Scientist: The target is a hydrophobin from Postia placenta.

Target sequence: MHASIAFKSALALIALARAVAGACANSGQPVALCCTSFGPASDFAYVLENVCGVTVPDQSLDTGAGCESGVPCAGSEYQGDYSVCCAETISCQGNEDGVYGYNCTGSVVEG

Starting binder: QNHARVFQNEKNKNIYELILIQGDKKVKIIYDAKEDTIEIIAENASESLLKFAKKLQEKLKEVAKTKKKRALLKFQVELRALYYKWVKEQ

Computed backbone of the complex, before any changes:
């Protein structure tokens, strides 16, 4: 009887750890984002430099656009989006393009 | 000043709007998803701005029919990248 209570507690901790373990492991790219678009920063450089007022140091580095944080970024709702880990975020006035993630690695969400 | 946006109308969720501004020139595309109709409203628009805007009609309808907020955000991102590049090349 007593072992069943401890077992349920251990399962709850494992489930919580799995949710957290989806976070970015590379300390150089610690920011987890879910983005609608992903590609080299050159794809977004005009908007970043001329609308957001941000100088892009290396336009060959992968960049996320239309990003948000704190979402599952998995399953059918996010199919075709990009689950990425970025070095930093760039906010742009008006939120018209969502958050940008600069210097990222990641992959498409299969759903 | 130059600006591009696409959004779902806050007061009528069947209405999707796409707005292009180039200085004193403006084009607005209004898609009514309930009636499946497009209306284009132009203010001082050049032939080239109108031509650019008209290329976007089918994408606007496609995105609106998904009813997905993330699809609209994706379109917004792509539209602004494309439009500001187009404006620079004029």
């Amino acid at each position: 009887m007593h072992a069943s209570i401890a077992f349920k507690s251990a399962l709850a901790l494992i489930a919580l750890a799995r949710a957290v373990a989806g976070a970015c492991a590379n300390s150089g790219q610690p920011v987890a984002l879910c983005c609608t678009s992903f590609g080299p920063a050159s794809d977004f450089a005009y908007v970043l430099e001329n609308v957001c007022g941000v100088t892009v140091p290396d336009q060959s580095l992968d960049t996320g656009a239309g990003c948000e944080s704190g979402v599952p970024c998995a399953g059918s709702e996010y199919q075709g989006d990009y689950s990425v880990c970025c070095a930093e975020t760039i906010s742009c006035q008006g939120n018209e393009d969502g958050v940008y993630g600069y210097n990222c690695t990641g992959s498409v969400v299969e759903g | 000043q130059n600006h591009a946006r696409v959004f779902q109308n806050e007061k009528n969720k069947n209405i999707y709007e796409l707005i292009l501004i180039q200085g004193d020139k403006k084009v607005k595309i209004i898609y009514d998803a309930k009636e499946d109709t497009i209306e284009i409203i132009a203010e001082n628009a050049s032939e080239s701005l109108l031509k650019f805007a008209k290329k976007l009609q089918e994408k606007l309808k496609e995105v609106a029919k998904t009813k997905k907020k993330r699809a609209l955000l994706k379109f917004q991102v792509e539209l602004r990248a494309l439009y500001y590049k187009w404006v620079k090349e004029q």

All structures and binding effects discussed here are computed predictions rather than measurements.

The first step is R5K. Arg5, on the binder's first strand, only grazes the target's Glu96. Does R5K make this a better binder?

Colleague: No, it's predicted to be about the same. Lys5 forms a salt bridge with Glu96, but exchanging one positive side chain for another apparently adds little. The starting design remains our template, the best so far, on which each step builds.

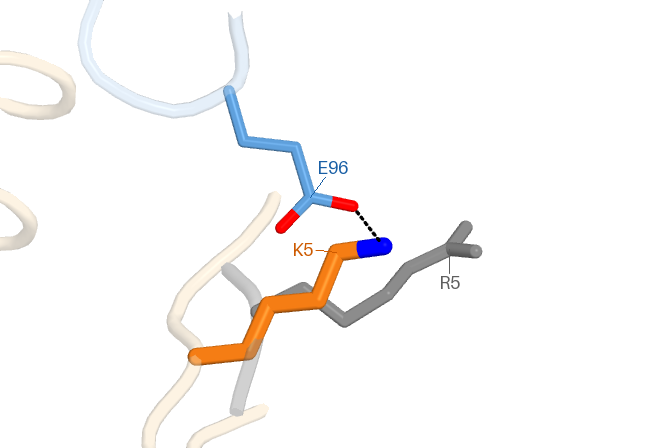
R5K beside target Glu96, with the old side chain gray, the new one orange and target residues blue. Here and below, any dashes link polar atoms that lie close in one sampled model; a bond that most other predictions lack is treated as absent in the text.

Scientist: Lys74, in the binder's second helix, rests against target Thr36 and hydrogen-bonds to its backbone. How would you characterise the impact of K74P on the bound state?

Colleague: It's predicted to be greatly destabilised, with no reliable binding position. Proline lacks the backbone NH a helix needs, so it probably distorts this helix as well as losing the bond to Thr36.

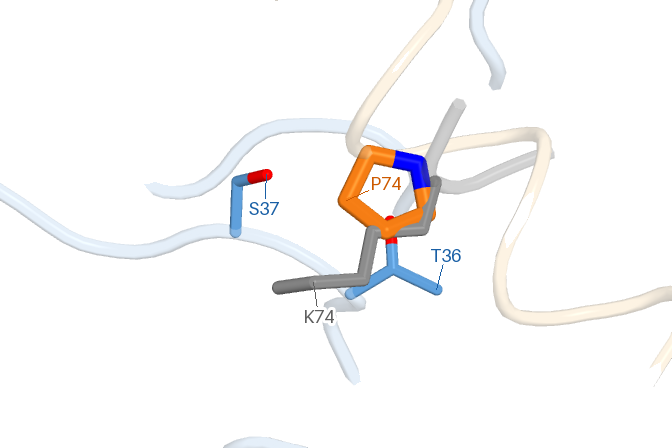
K74P with target Thr36 and Ser37.

Scientist: Further along that helix, Tyr84 lies against the target's Tyr46 and Val51. Does Y84R tend to improve or spoil binding?

Colleague: It's expected to spoil it badly, and no convincing complex emerges. Those target residues offer a hydrophobic helical surface, which likely suits an aromatic ring much better than a charged side chain.

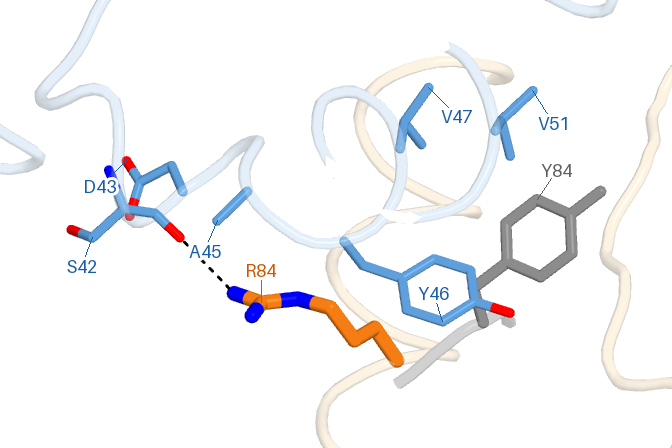
Y84R with target Asp43, Tyr46, Val47 and Val51.

Scientist: The binder's Val77, also in the second helix, sits against target Ala65 and Asp97. Does V77R give a better binder?

Colleague: No, a far worse one in the prediction, which cannot place it with confidence. Pairing with Asp97 might seem possible, but arginine is probably too bulky for the space valine occupies.

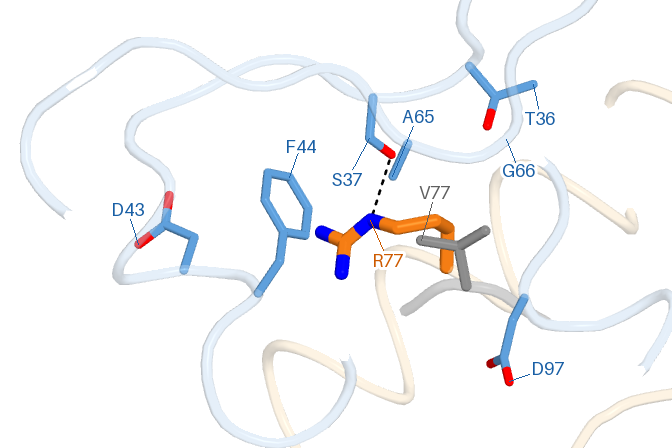
V77R with target Phe44, Ala65, Gly66 and Asp97.

Scientist: Ala81, one turn along the binder helix, makes only slight contact with target Asp43 and Val47. What does A81F do to the bound state?

Colleague: Its predicted stability is essentially unaltered. Phe81 reaches the target's Phe44, Val47 and Tyr100, but binder Lys74 and Gln76 lose their hydrogen bonds to the target backbone. Gains and losses may cancel, and the template keeps alanine.

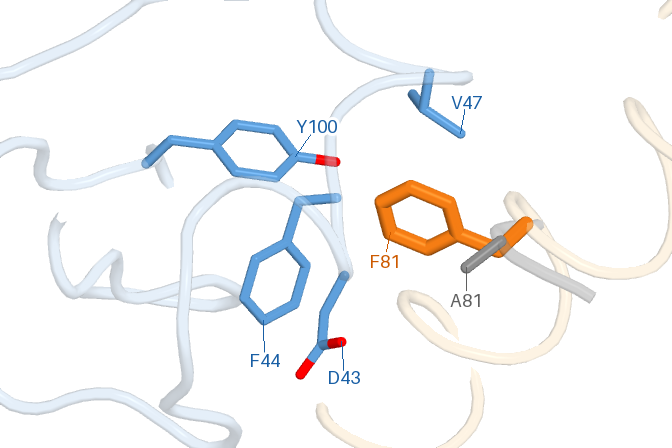
A81F with target Asp43, Phe44, Val47 and Tyr100.

Scientist: Next come R70A and R80A together, both in the second helix. Arg70 forms salt bridges with target Glu68 and Asp81, touches Tyr78 and hydrogen-bonds to the Cys34 backbone. Arg80 pairs with target Glu96 and Asp97. Does this combination improve or spoil binding?

Colleague: It's predicted to spoil it severely, leaving no dependable pose. Losing positive charge opposite both acidic patches is a plausible cause, though this step can't tell us which arginine matters more.

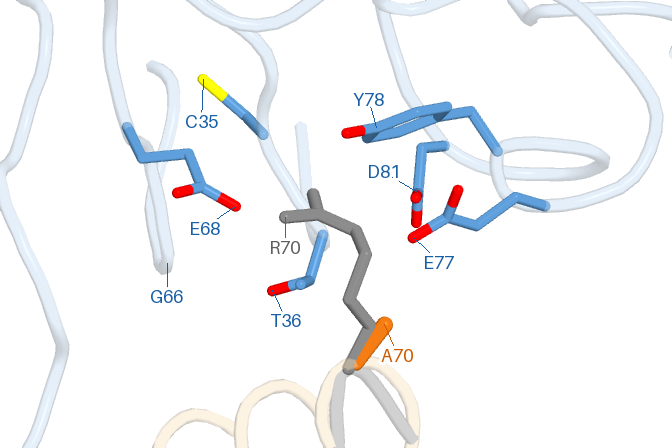
R70A, with the variant laid onto the earlier design's pose, near target Glu68, Tyr78 and Asp81.

Scientist: Gln76, on the same binder helix, leans on target Glu96 and hydrogen-bonds to its backbone. Does Q76Y make a better binder?

Colleague: No, the prediction is hardly different. Tyr76 hydrogen-bonds to Glu96 and contacts Asp97 too. However, binder Arg70 loses its bond to target Cys34, and Arg80 its salt bridge with Glu96, so this looks like an even trade. Gln76 stays.

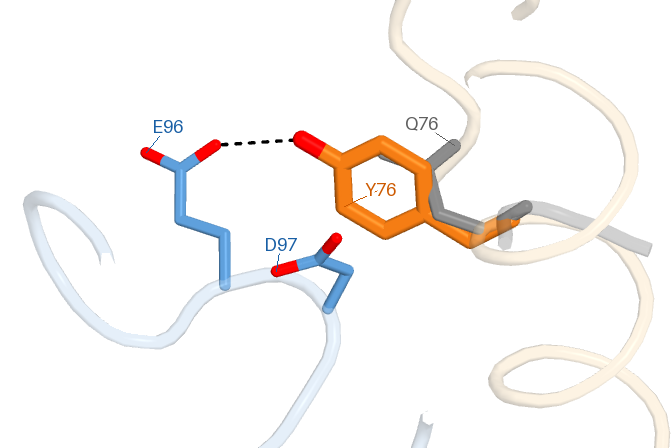
Q76Y with target Glu96 and Asp97.

Scientist: Now take V77M with its neighbour E78N. Val77 contacts target Ala65 and Asp97, while Glu78 just brushes Ser37. How does the bound state respond?

Colleague: It's computed to be strongly destabilised, with no trustworthy arrangement of the two chains. Crowding by methionine would fit the arginine result at 77, but asparagine could also weaken the helix. The two effects aren't separated here.

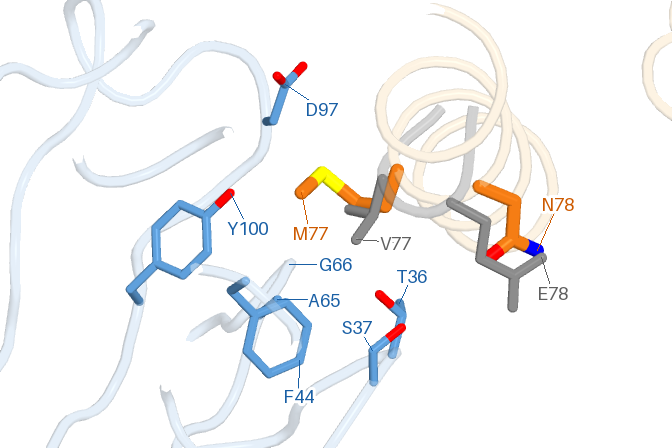
V77M and E78N with target Ser37, Phe44, Ala65 and Asp97.

Scientist: Then consider E78Q alone, at that light contact with target Ser37. Does it tend to improve or spoil binding?

Colleague: It seems to do neither in the prediction. Gln78 has no lasting contact with the target, suggesting that the charge here matters little. That points suspicion toward methionine in the previous step, without clearing asparagine. The template is still the starting design.

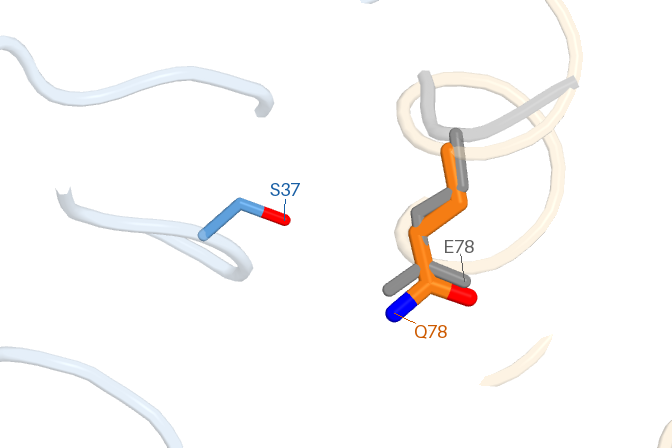
E78Q with target Ser37.

Scientist: Back to binder Ala81, with its faint contacts to target Asp43 and Val47. Does A81M make a better binder?

Colleague: Yes, it's predicted to, and it becomes the template. Met81 settles against target Asp43 and Phe44. Binder Lys74 and Gln76 lose their bonds to the target backbone, as with phenylalanine, but this time Gln76 gains a hydrogen bond to Asp97. A flexible hydrophobic chain may fill this space more comfortably than a rigid ring.

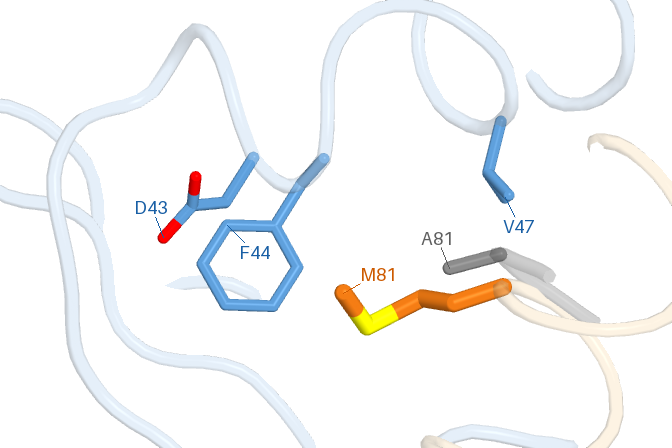
A81M with target Asp43, Phe44 and Val47.

Scientist: The next step combines R5L and R80E. In this template, binder Arg5 rests on target Glu96, while Arg80 forms salt bridges with Glu96 and Asp97 and hydrogen-bonds to Gln93. What is the impact on the bound state?

Colleague: It's predicted to be destabilised, so neither mutation is kept. Leu5 makes no consistent contact, and Glu80 is left touching only target Val47. Replacing two positive residues with a neutral and a negative one probably suits this acidic loop poorly, though neither can be singled out.

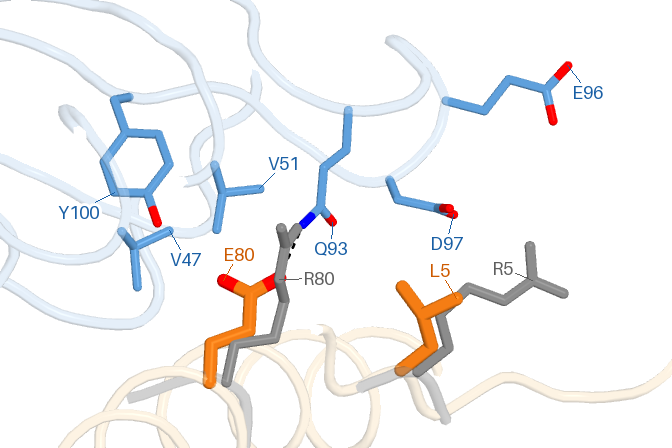
R80E and R5L with target Val47, Gln93, Glu96 and Asp97.

Scientist: What about L73Q with K88E, both in the second helix? Leu73 lies against target Thr36, Gly66 and Asp97, and Lys88 against Tyr46. Do they improve or spoil binding?

Colleague: They're expected to improve it, and both enter the template. Gln73 keeps leucine's contacts and adds a hydrogen bond to the Asp97 backbone, while Glu88 still touches Tyr46. Binder Arg70 also gains a bond to the target's Gly66 backbone. An amide may suit the exposed backbone around position 73, but the gain belongs to the pair.

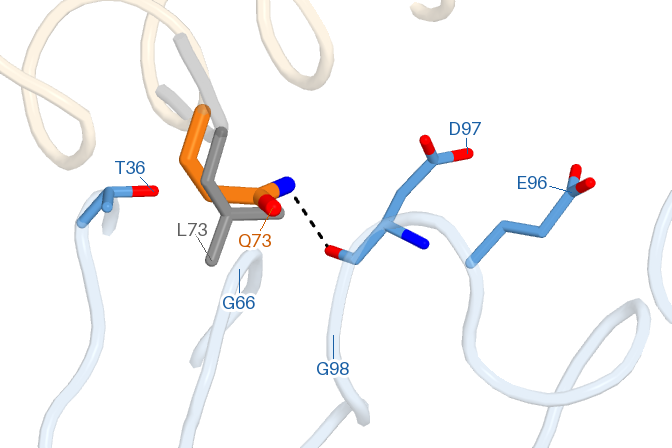
L73Q with target Thr36, Gly66, Glu96 and Asp97.

Scientist: Binder Arg80 now touches target Val47, hydrogen-bonds to Gln93 and forms a salt bridge with Asp97. Does R80S give a better binder?

Colleague: Yes, according to the prediction, and Ser80 joins the template. It hydrogen-bonds to Asp97, and binder Met81 regains a contact with target Asp43 that the previous step lost. A small hydroxyl side chain may let the helix seat more easily while still engaging the aspartate. So positive charge at 80 appears dispensable in this template.

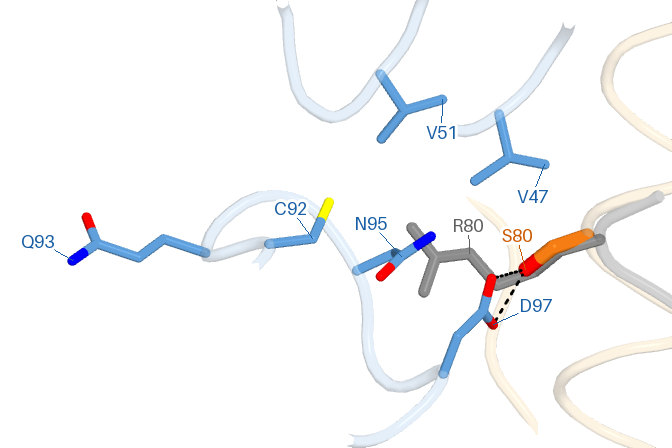
R80S with target Val47, Gln93 and Asp97.

Scientist: Q76Y comes up again, with Gln76 now touching target Glu96 and hydrogen-bonding to Asp97. How would you characterise its impact on this bound state?

Colleague: The modelled complex is greatly destabilised. Tyr76 touches Glu96 but makes no hydrogen bond. Binder Arg5 loses contact with Glu96, and Arg70 loses its bond to target Gly66 and some contact with Glu68. This mutation was neutral earlier, so the template has probably come to depend on glutamine's bond to Asp97.

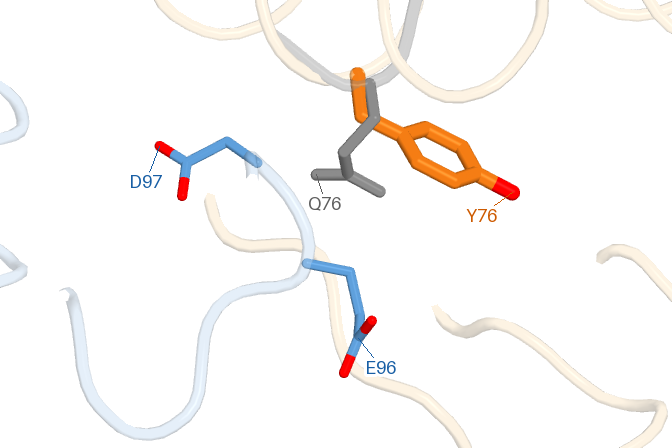
Q76Y with target Glu96 and Asp97.

Scientist: Binder Gln73 currently sits against target Thr36 and Gly66, with its hydrogen bond now going to the Glu96 backbone. Does the reversal Q73L improve or spoil binding?

Colleague: It's predicted to spoil it badly. Leucine keeps the Thr36 and Gly66 contacts but cannot make the hydrogen bond, and binder Arg70 again loses its bond to Gly66. This isolates position 73: glutamine matters in this template, probably by tying the helix to the target's loop.

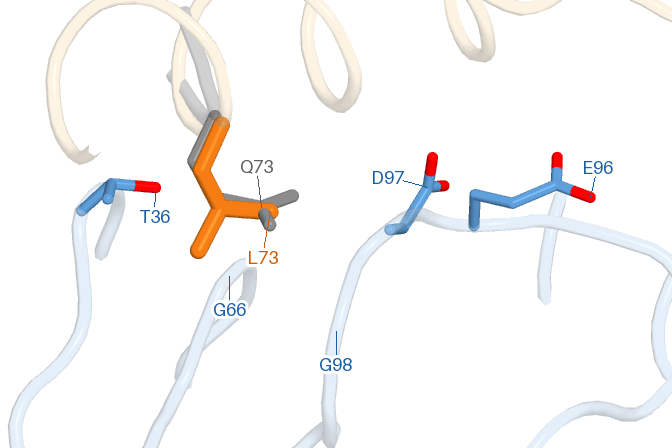
Q73L with target Thr36, Gly66, Glu96 and Asp97.

Scientist: Return to binder Gln76, with its Glu96 contact and hydrogen bond to Asp97 on the target. Does Q76F make a better binder?

Colleague: No, a far worse one is predicted. Phe76 only skims those residues. Binder Val6 gains backbone hydrogen bonds with target Asn95 and Glu96, but Ser80 loses its bond to Asp97, and Met81 its contact with Asp43. Both aromatic rings fare poorly in this template, suggesting that the acidic loop prefers a slimmer hydrogen-bond donor.

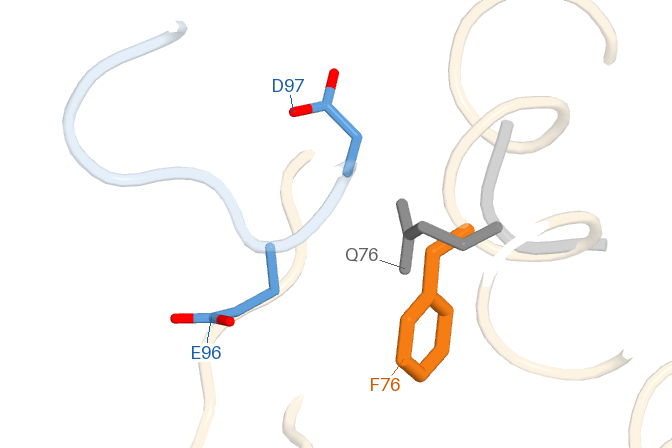
Q76F with target Glu96 and Asp97.

Scientist: Glu88, near the binder's C-terminus, rests against target Tyr46. What does E88D do to the bound state?

Colleague: Its computed stability is about the same. Asp88 keeps the contact and adds a hydrogen bond to Tyr46, but a bond at the edge of the interface may offer little over one to water. Glu88 stays.

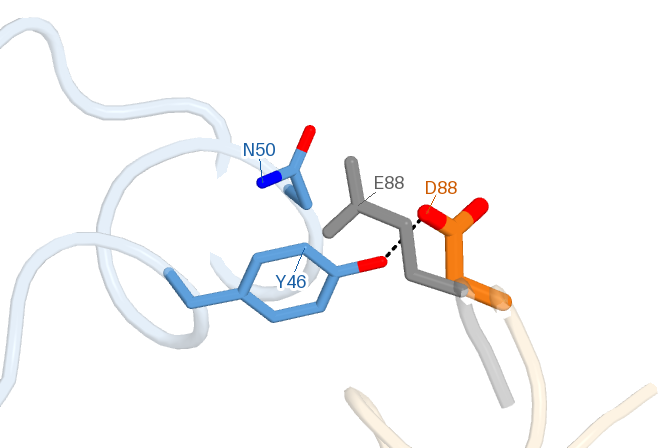
E88D with target Tyr46 and Asn50.

Scientist: Lys85, in the same binder helix, has no persistent contact with the target. Does K85R tend to improve or spoil binding?

Colleague: Neither, in the prediction. Arg85 just reaches target Tyr46, and binder Glu88 gains a hydrogen bond to that tyrosine. The charge is conserved and the position is peripheral, which probably explains the lack of effect. Lys85 stays.

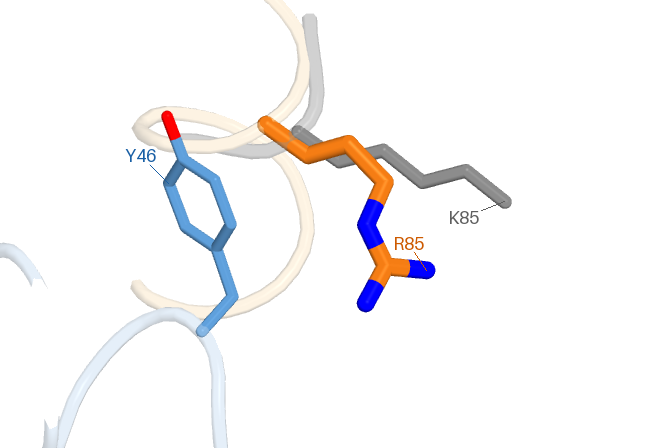
K85R with target Tyr46.

Scientist: Which design is best overall?

Colleague: The template carrying L73Q, R80S, A81M and K88E. It's predicted to bind far better than the starting design, with a confidently modelled interface.

Final binder: QNHARVFQNEKNKNIYELILIQGDKKVKIIYDAKEDTIEIIAENASESLLKFAKKLQEKLKEVAKTKKKRALQKFQVELSMLYYKWVEEQ

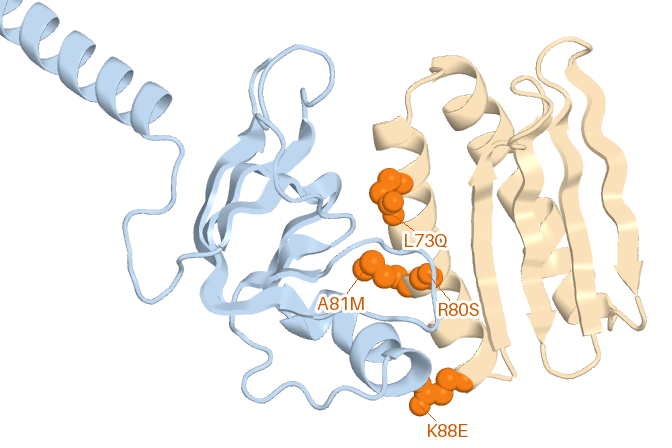
The whole final complex, with the target pale blue, the binder pale orange and side chains that differ from the start as orange spheres.

Scientist: So what does this target want from a binder?

Colleague: The predictions favor an unbroken helix carrying both polar and hydrophobic contacts. Binder Arg70 pairs with target Glu68 and Asp81, although its contribution is never isolated. Against the target's Glu96 and Asp97, they favor neutral hydrogen-bond donors on the binder: glutamine at 73 and 76, and serine at 80.

For the hydrophobic surface, they favor compact Val77 by target Ala65, flexible Met81 against Phe44, and aromatic Tyr84 by Val51. Binder positions 5, 78, 85 and 88 tolerate conservative changes.

They disfavor proline at 74, arginine at 77 or 84, and stripping positive charge from 70 and 80, or from 5 and 80, together. Once the polar network is in place, they also disfavor leucine at 73 and aromatic rings at 76.